Target: probable dihydroxyacetone kinase regulator from Pseudomonadota

Target sequence: MTLSRNKSPDLRVVKTHKAIREAFIILLSEQEYNDIAIQAILERAKVNRATFYKYYSGKGDLAGQMIDDFKQEVSQLFQDRLNADSQMLQMIMENHSQKLFERRQEMLALWKIRTQHHNLYHDMFLMGKQNFIELAKKQKATDYLTAEAIDYQATMMATIFMASFKYYFEKDLPIPADLKVEWEQMLIITMS

Starting minibinder: MKTQSERIRELIRKVVEILRKQGAKISEEKVEYYEKTAEIWSKFAFPHGALLYIWLVVQSVLNQ

Predicted structure:
């Protein structure tokens, strides 16, 4: 990070990071991560090469910083849920759904990055799985479930968690925070 | 008025009632297990995730 003499954070620095990140998101929506050249990012962001390298050592560093920023928000959302009481949980889940929805294009773009060092999709899966395990322990599920059963359910819930983001966000819809009556009715119909 | 957990527990009891009428042998211990597990799913997963859990329970019972 380059220090500004009179500003930290400098508005010009913030605008430059935003321009670079937005350009990268657009390019990820159009082509494979490995095919994106830094020059394409520079052209789309309207920044020169020296400016880019002032902030990022390369495409991998840009990807890593964006992934780390996104993971920090997801981690906080999980922590909020673990600490929530039952009276506030519905409001907290609706707020979380809206927060992730606002960043849906960024999330879906970063999910296309699957390298040895960067895999946000897998990281979010593991974060969701671990959060489920911690919630289950907090609810004393270890009193009546084996470790293997908890691991299985955590894996299934993490899978559904990721599939829910993909399904709704690709349709430009937030994830519903409330149980829909028509889903209950469809379940009962399938039992006939 | 009703919480999501209360709605899900009511749905489980309705589903168990239907399955018992179809001849399924479901102990009260199993019903308690389904209720506790679905509550964890409802607090972590979005509501449709809890419905998927209940659907999986139904398929498991019907395939026995």
């Amino acid at each position: 990070m380059t220090l500004s003499r009179n500003k930290s954070p400098d508005l010009r620095v913030v605008k430059t990071h935003k321009a670079i990140r937005e350009a990268f998101i657009i390019l990820l929506s159009e082509q494979e991560y490995n095919d994106i050249a830094i020059q394409a990012i520079l052209e789309r962001a309207k920044v020169n090469r020296a400016t880019f390298y002032k902030y990022y050592s390369g495409k991998g560093d840009l990807a890593g910083q964006m992934i780390d920023d996104f993971k920090q928000e997801v981690s906080q959302l999980f922590q909020d849920r673990l600490n929530a009481d039952s009276q506030m949980l519905q409001m907290i889940m609706e707020n979380h759904s809206q927060k992730l929805f606002e960043r849906r294009q960024e999330m879906l773009a970063l999910w296309k990055i699957r390298t040895q060092h960067h895999n946000l999709y897998h990281d979010m899966f593991l974060m969701g799985k671990q959060n489920f395990i911690e919630l289950a322990k907090k609810q004393k599920a270890t009193d009546y479930l084996t470790a293997e059963a908890i691991d299985y359910q955590a894996t299934m819930m993490a899978t559904i968690f990721m599939a829910s983001f993909k399904y709704y966000f690709e349709k430009d819809l937030p994830i519903p925070a409330d149980l829909k009556v028509e889903w209950e009715q469809m379940l009962i119909i399938t039992m006939s | 008025m009703k919480t999501q957990s209360e709605r899900i527990r009511e749905l489980i009891r309705k589903v168990v009632e239907i399955l018992r009428k179809q001849g399924a042998k479901i102990s009260e211990e199993k019903v308690e297990y389904y209720e506790k597990t679905a509550e964890i799913w409802s607090k972590f997963a979005f509501p449709h995730g809890a419905l998927l859990y209940i659907w999986l329970v139904v398929q498991s019972v019907l395939n026995q």

All structures and binding effects described here were computed, and confirming them would take experiments.

## Mutant 1

Q22K with Y33V was predicted to be beneficial and became the reference. The starting binder could not be placed reliably on the target, but this one could. Lys22 in binder helix 1 hydrogen-bonded to the backbone of target Met191, while Val33 in helix 2 lay against target Tyr144. Either change could have been responsible.

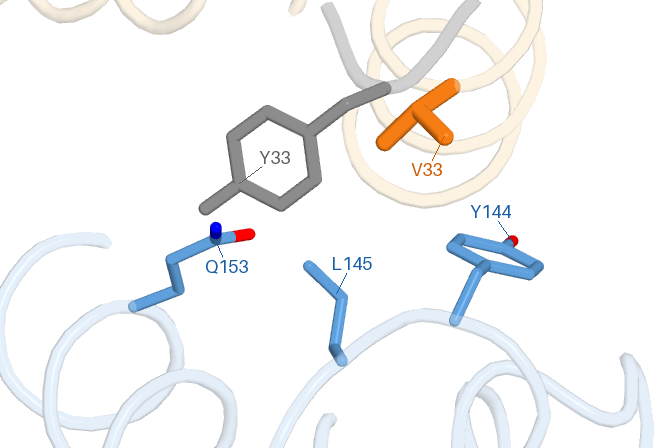
Y33V, with the old side chain gray, the new one orange, and target Tyr144, Leu145 and Gln153 blue. In every panel, a dashed line is a polar contact in that particular model; the text follows the consensus of the predictions, so the two can differ.

## Mutant 2

The calculation disfavored L19G with I54L, and both were dropped. Binder Leu19 and Ile54 had touched target Met191 and Leu187, respectively; the mutant had no dependable placement. Glycine may have removed a hydrophobic contact and loosened helix 1.

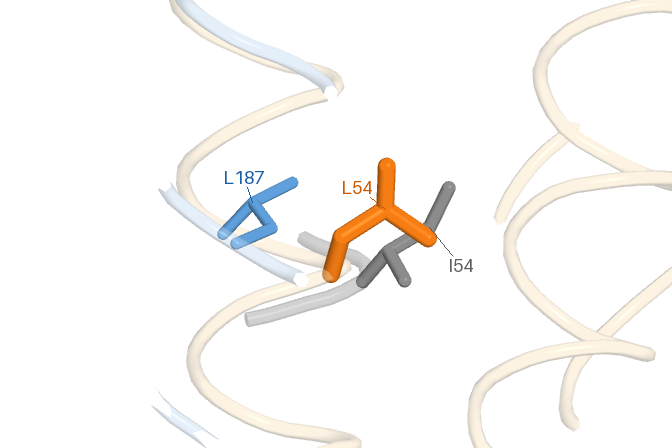
I54L beside target Leu187.

## Mutant 3

K43I, in helix 2, was predicted to be neutral and was not kept. Lysine had rested on target Leu89, whereas isoleucine met target Leu135 and made a backbone hydrogen bond to target Arg81, apparently an even exchange.

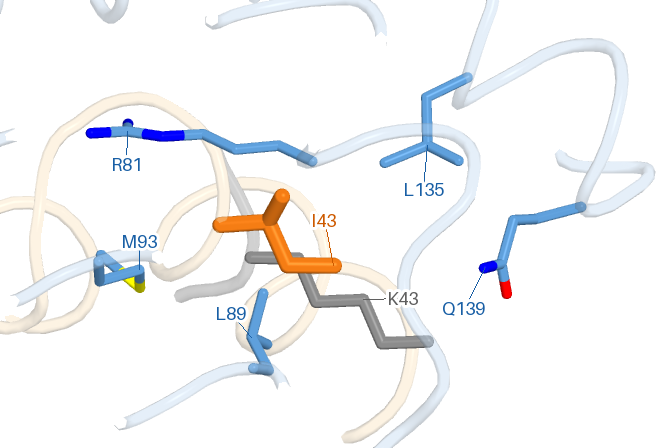
K43I with target Arg81, Leu89 and Leu135.

## Mutant 4

R7E, in helix 1, was predicted to be tolerated, without gain, so the reference stood. Salt bridges to target Asp178 and Glu184 gave way to one with target Lys180. This patch of mixed charge seemed able to accommodate either sign.

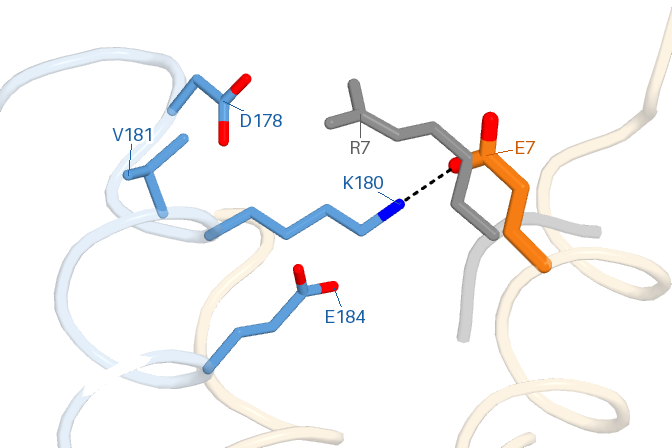
R7E near target Asp178, Lys180 and Glu184.

## Mutant 5

L52A, in helix 3, was favored by the calculation and carried forward. Alanine preserved leucine's contact with target Ile160, and binder Ile18 reached target Ile188. The smaller side chain may have let the binder settle more comfortably.

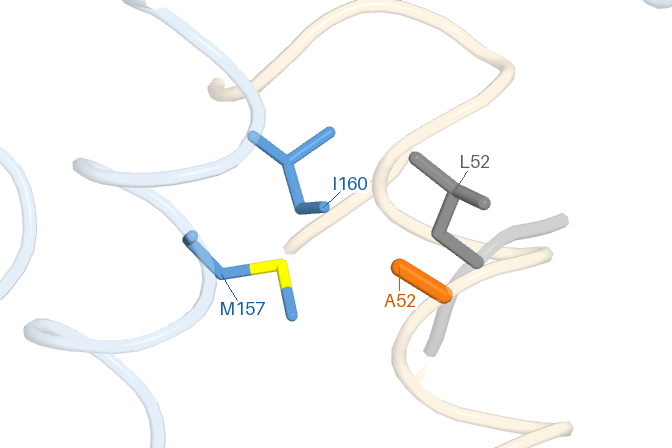
L52A beside target Met157 and Ile160.

## Mutant 6

Together, A45W, H48Q and W55F were predicted to be advantageous and entered the reference. In the binder's loop, Ala45 had touched target Phe132 and Met157; tryptophan spread across target Leu77, Phe78, Arg81, Leu100, Phe161 and Phe165, a largely hydrophobic surface suited to a broad ring. Binder Gln48 kept histidine's contact with target Trp183 and added a hydrogen bond to the backbone of target Asp178. Binder position 55 stayed on target Leu187. The individual contributions were not separated.

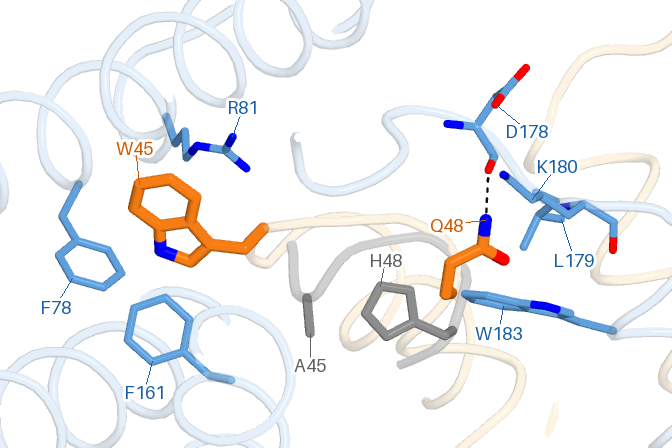
A45W and H48Q with target Phe78, Arg81, Phe161, Asp178 and Trp183.

## Mutant 7

Q4E with F46G was predicted to be deleterious and was discarded. Binder Gln4 had hydrogen-bonded to target Gln90 and the backbone of target Ala177 and Leu179; glutamate found no lasting partner. Binder Phe46 had covered target Met157, Ile160, Phe161 and Ile175, whereas glycine only grazed target Met93. Either loss could explain the result.

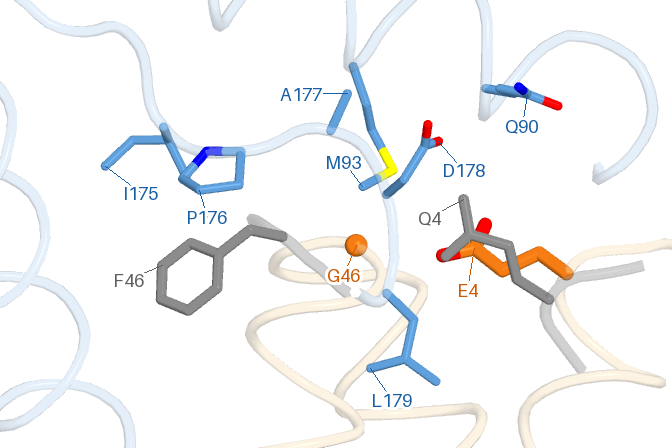
F46G and Q4E with target Gln90, Met93, Ile175 and Leu179.

## Mutant 8

L19A, L51Q and L56M were jointly disfavored by the calculation and set aside. Binder Ala19 retained little contact with target Met191, and binder Met56 left target Met156 to brush target Tyr152. Binder Gln51 still met target Leu179 and Trp183, but with a polar amide. Poorer hydrophobic packing was a plausible common cause.

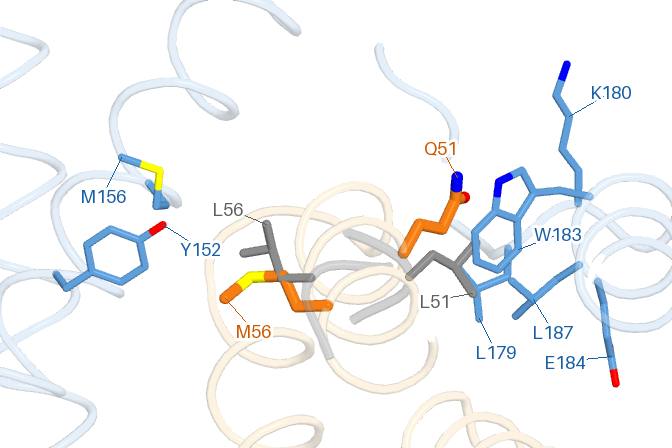
L51Q and L56M with target Tyr152, Met156, Leu179 and Trp183.

## Mutant 9

T37K, in helix 2, was predicted to be severely damaging, so threonine stayed. It had lightly touched target Tyr144, Leu145 and Gln153, and with lysine the binder's placement became uncertain. There may have been too little room for a long, charged side chain.

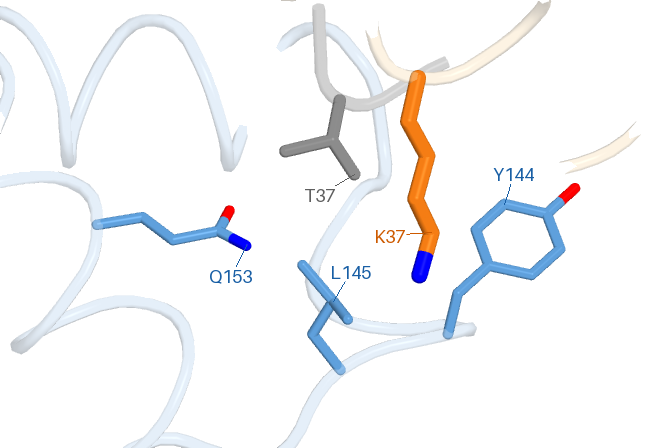
T37K near target Tyr144, Leu145 and Gln153.

## Mutant 10

The calculation strongly disfavored I18M, T37Y and W45E together, leaving the reference unchanged. No reliable complex emerged. Glutamate replaced the binder's loop tryptophan at a mostly nonpolar site, and tyrosine may have crowded position 37. An effect at binder position 18, previously against target Met191, could not be excluded.

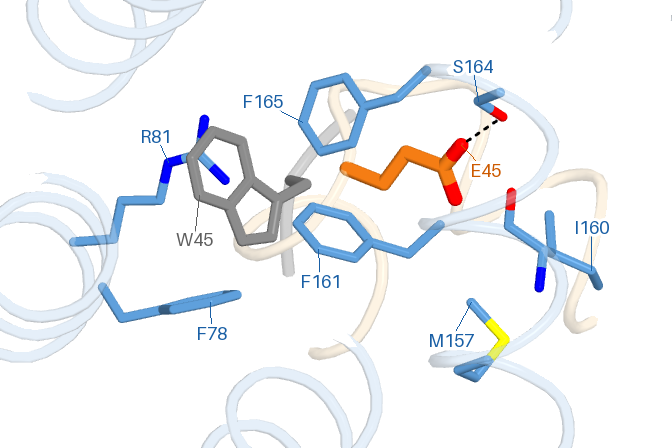
W45E with target Phe78, Arg81, Phe161 and Phe165.

## Mutant 11

W45I alone was predicted to be deleterious, and tryptophan was retained. Of its target partners, isoleucine kept only Phe161, also losing the backbone hydrogen bond to Arg81. Hydrophobicity alone appeared insufficient without the ring's reach.

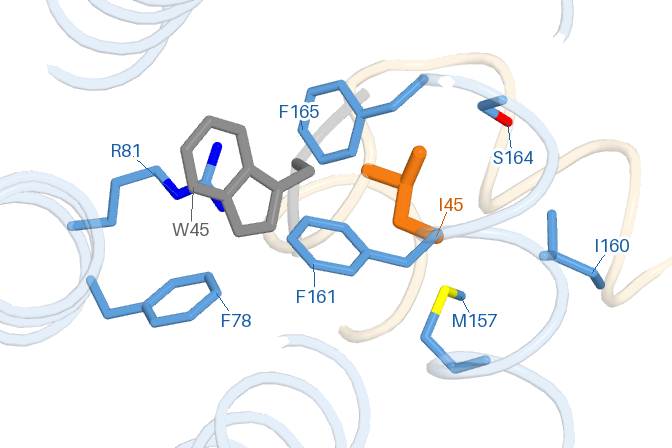
W45I with target Phe78, Arg81, Phe161 and Phe165.

## Mutant 12

The calculation was essentially indifferent to K25E, which was not adopted. Neither residue at this binder loop position engaged the target consistently, probably explaining why charge mattered little.

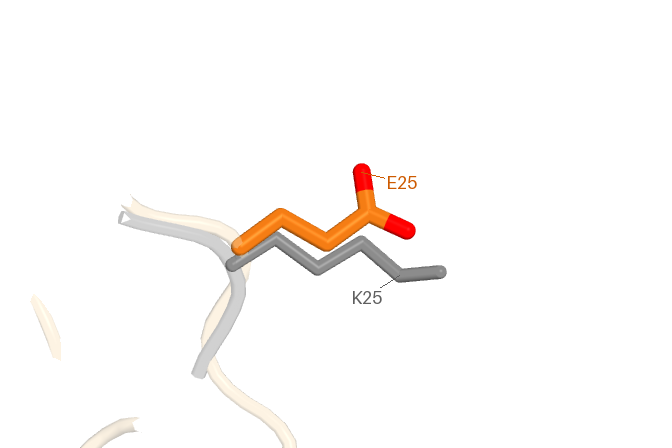
K25E, with no target residue near enough to draw.

## Mutant 13

I12V, E35I and Q59L were predicted to be beneficial as a set and formed the next reference. In binder helix 3, Leu59 reached target Thr190, whose methyl group offers a nonpolar surface; glutamine had lacked a stable partner. Binder positions 12 and 35 remained off the interface, but contacts shifted elsewhere, so leucine could not take sole credit.

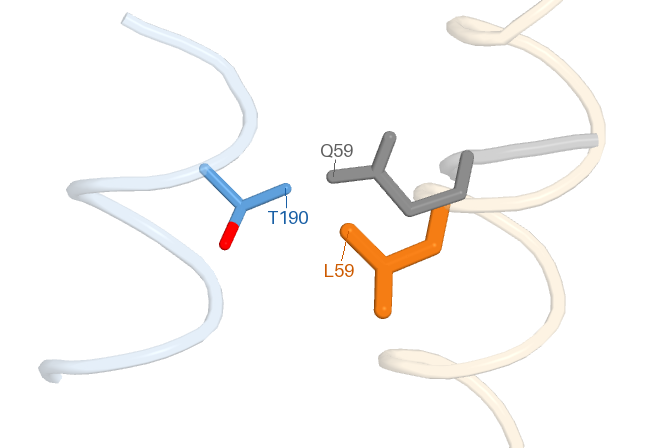
Q59L beside target Thr190.

## Mutant 14

S42Q, in helix 2, was predicted to be advantageous and was kept. Serine had skimmed target Leu89, while glutamine made no persistent contact, and neighboring binder Lys43 moved from target Gln139 to Leu135. The contacts offered no clear explanation, though glutamine generally suits helices better than serine.

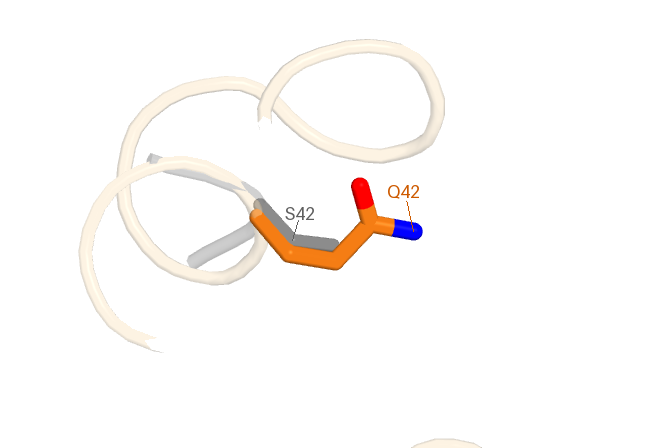
S42Q, with no target residue within drawing range.

## Mutant 15

Combining K36E, Y53H and I54F was predicted to be highly deleterious, and none was retained. The original residues had touched target Tyr144, Gln153 (faintly) and Leu187, respectively. The mutant could not be positioned with confidence, leaving the cause unresolved.

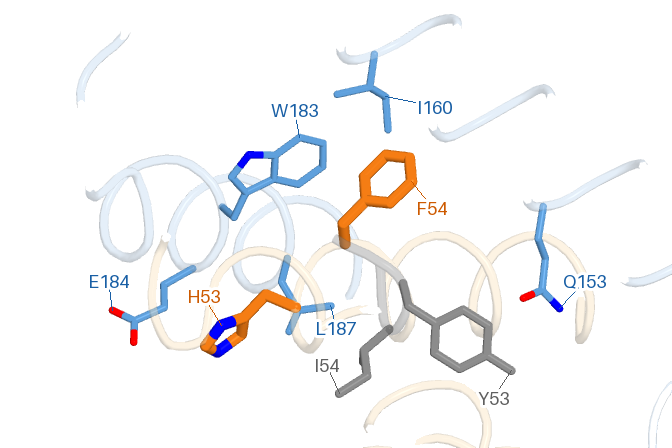
Y53H and I54F laid onto the reference's pose, near target Gln153, Trp183 and Leu187.

## Mutant 16

I40N with I54L was disfavored by the calculation and dropped. Binder Ile40 had nestled among target Phe132, Leu135, Ala136 and Gln139; asparagine instead hydrogen-bonded to target Tyr144. Binder position 54 remained on target Leu187. Lost nonpolar burial seemed the likelier cause, although I54L was never tested alone.

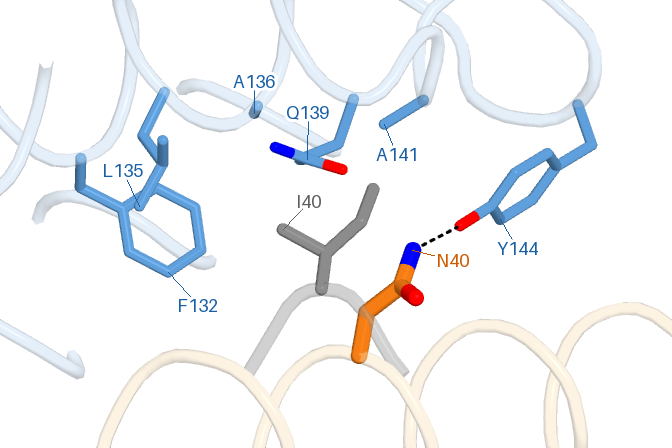
I40N with target Phe132, Leu135, Ala136, Gln139 and Tyr144.

## Mutant 17

Q48Y, in helix 3, was predicted to be very damaging, so the reference stood. Glutamine had hydrogen-bonded to the backbone of target Leu179 and also lain against target Lys180 and Trp183. Tyrosine bonded to the backbone of target Pro176 and touched target Ile175 and Leu179. Binder Pro47 and Phe55 also lost contacts, suggesting that the bulky ring displaced this part of the binder.

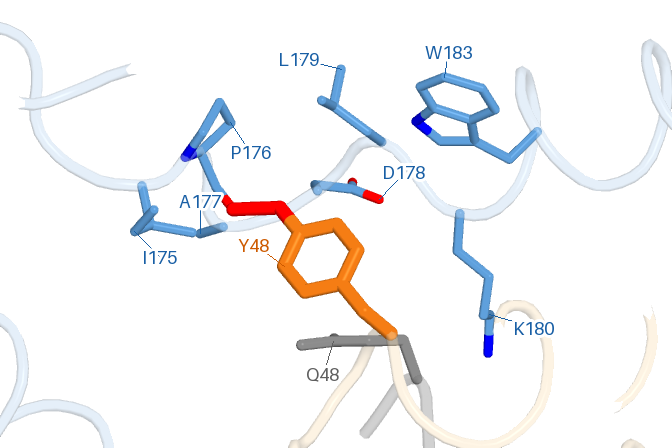
Q48Y with target Ile175, Pro176, Leu179, Lys180 and Trp183.

## Final design

Mutant 14 was the best overall, strongly favored by the calculation over the start. It carried I12V, Q22K, Y33V, E35I, S42Q, A45W, H48Q, L52A, W55F and Q59L.

Final sequence: MKTQSERIRELVRKVVEILRKKGAKISEEKVEVYIKTAEIWQKFWFPQGALAYIFLVVLSVLNQ

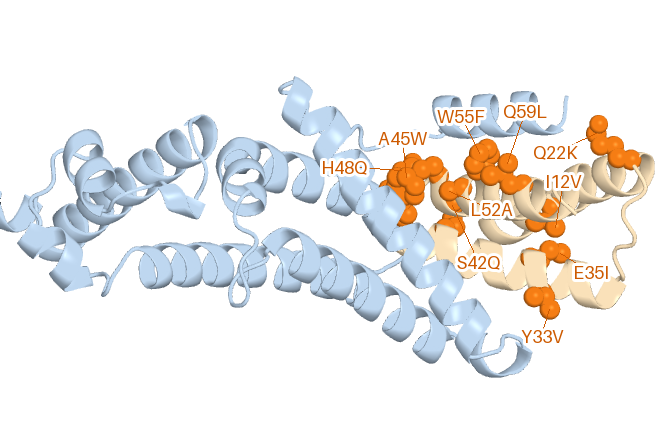
The final complex, with the target pale blue, the binder pale orange and side chains differing from the start as orange spheres.

## What the predictions favored

The predictions favored a mostly hydrophobic binder face. Binder Ile40, Trp41, Phe44 and Trp45 together covered a target surface including Phe132, Leu135, Met157, Ile160 and Phe161. At position 45, tryptophan was preferred to isoleucine, although its modelled partners varied between designs, as did those of binder Phe46.

Along binder helix 3, nonpolar residues at 51, 54, 55, 56, 58 and 59 lined target Met156, Trp183, Leu187 and Thr190. Smaller was favored in places: alanine over leucine at 52, and backbone-bonding glutamine over tyrosine at 48. Binder Lys22 and Val33, favored as a pair, engaged target Met191 and Tyr144.

The calculations argued against lysine at binder position 37 and, less directly because changes came together, against stripping the side chains at 19 and 46 or making 40, 45 and 51 polar. Charge reversals at 7 and 25 were predicted to be tolerated, but offered no advantage.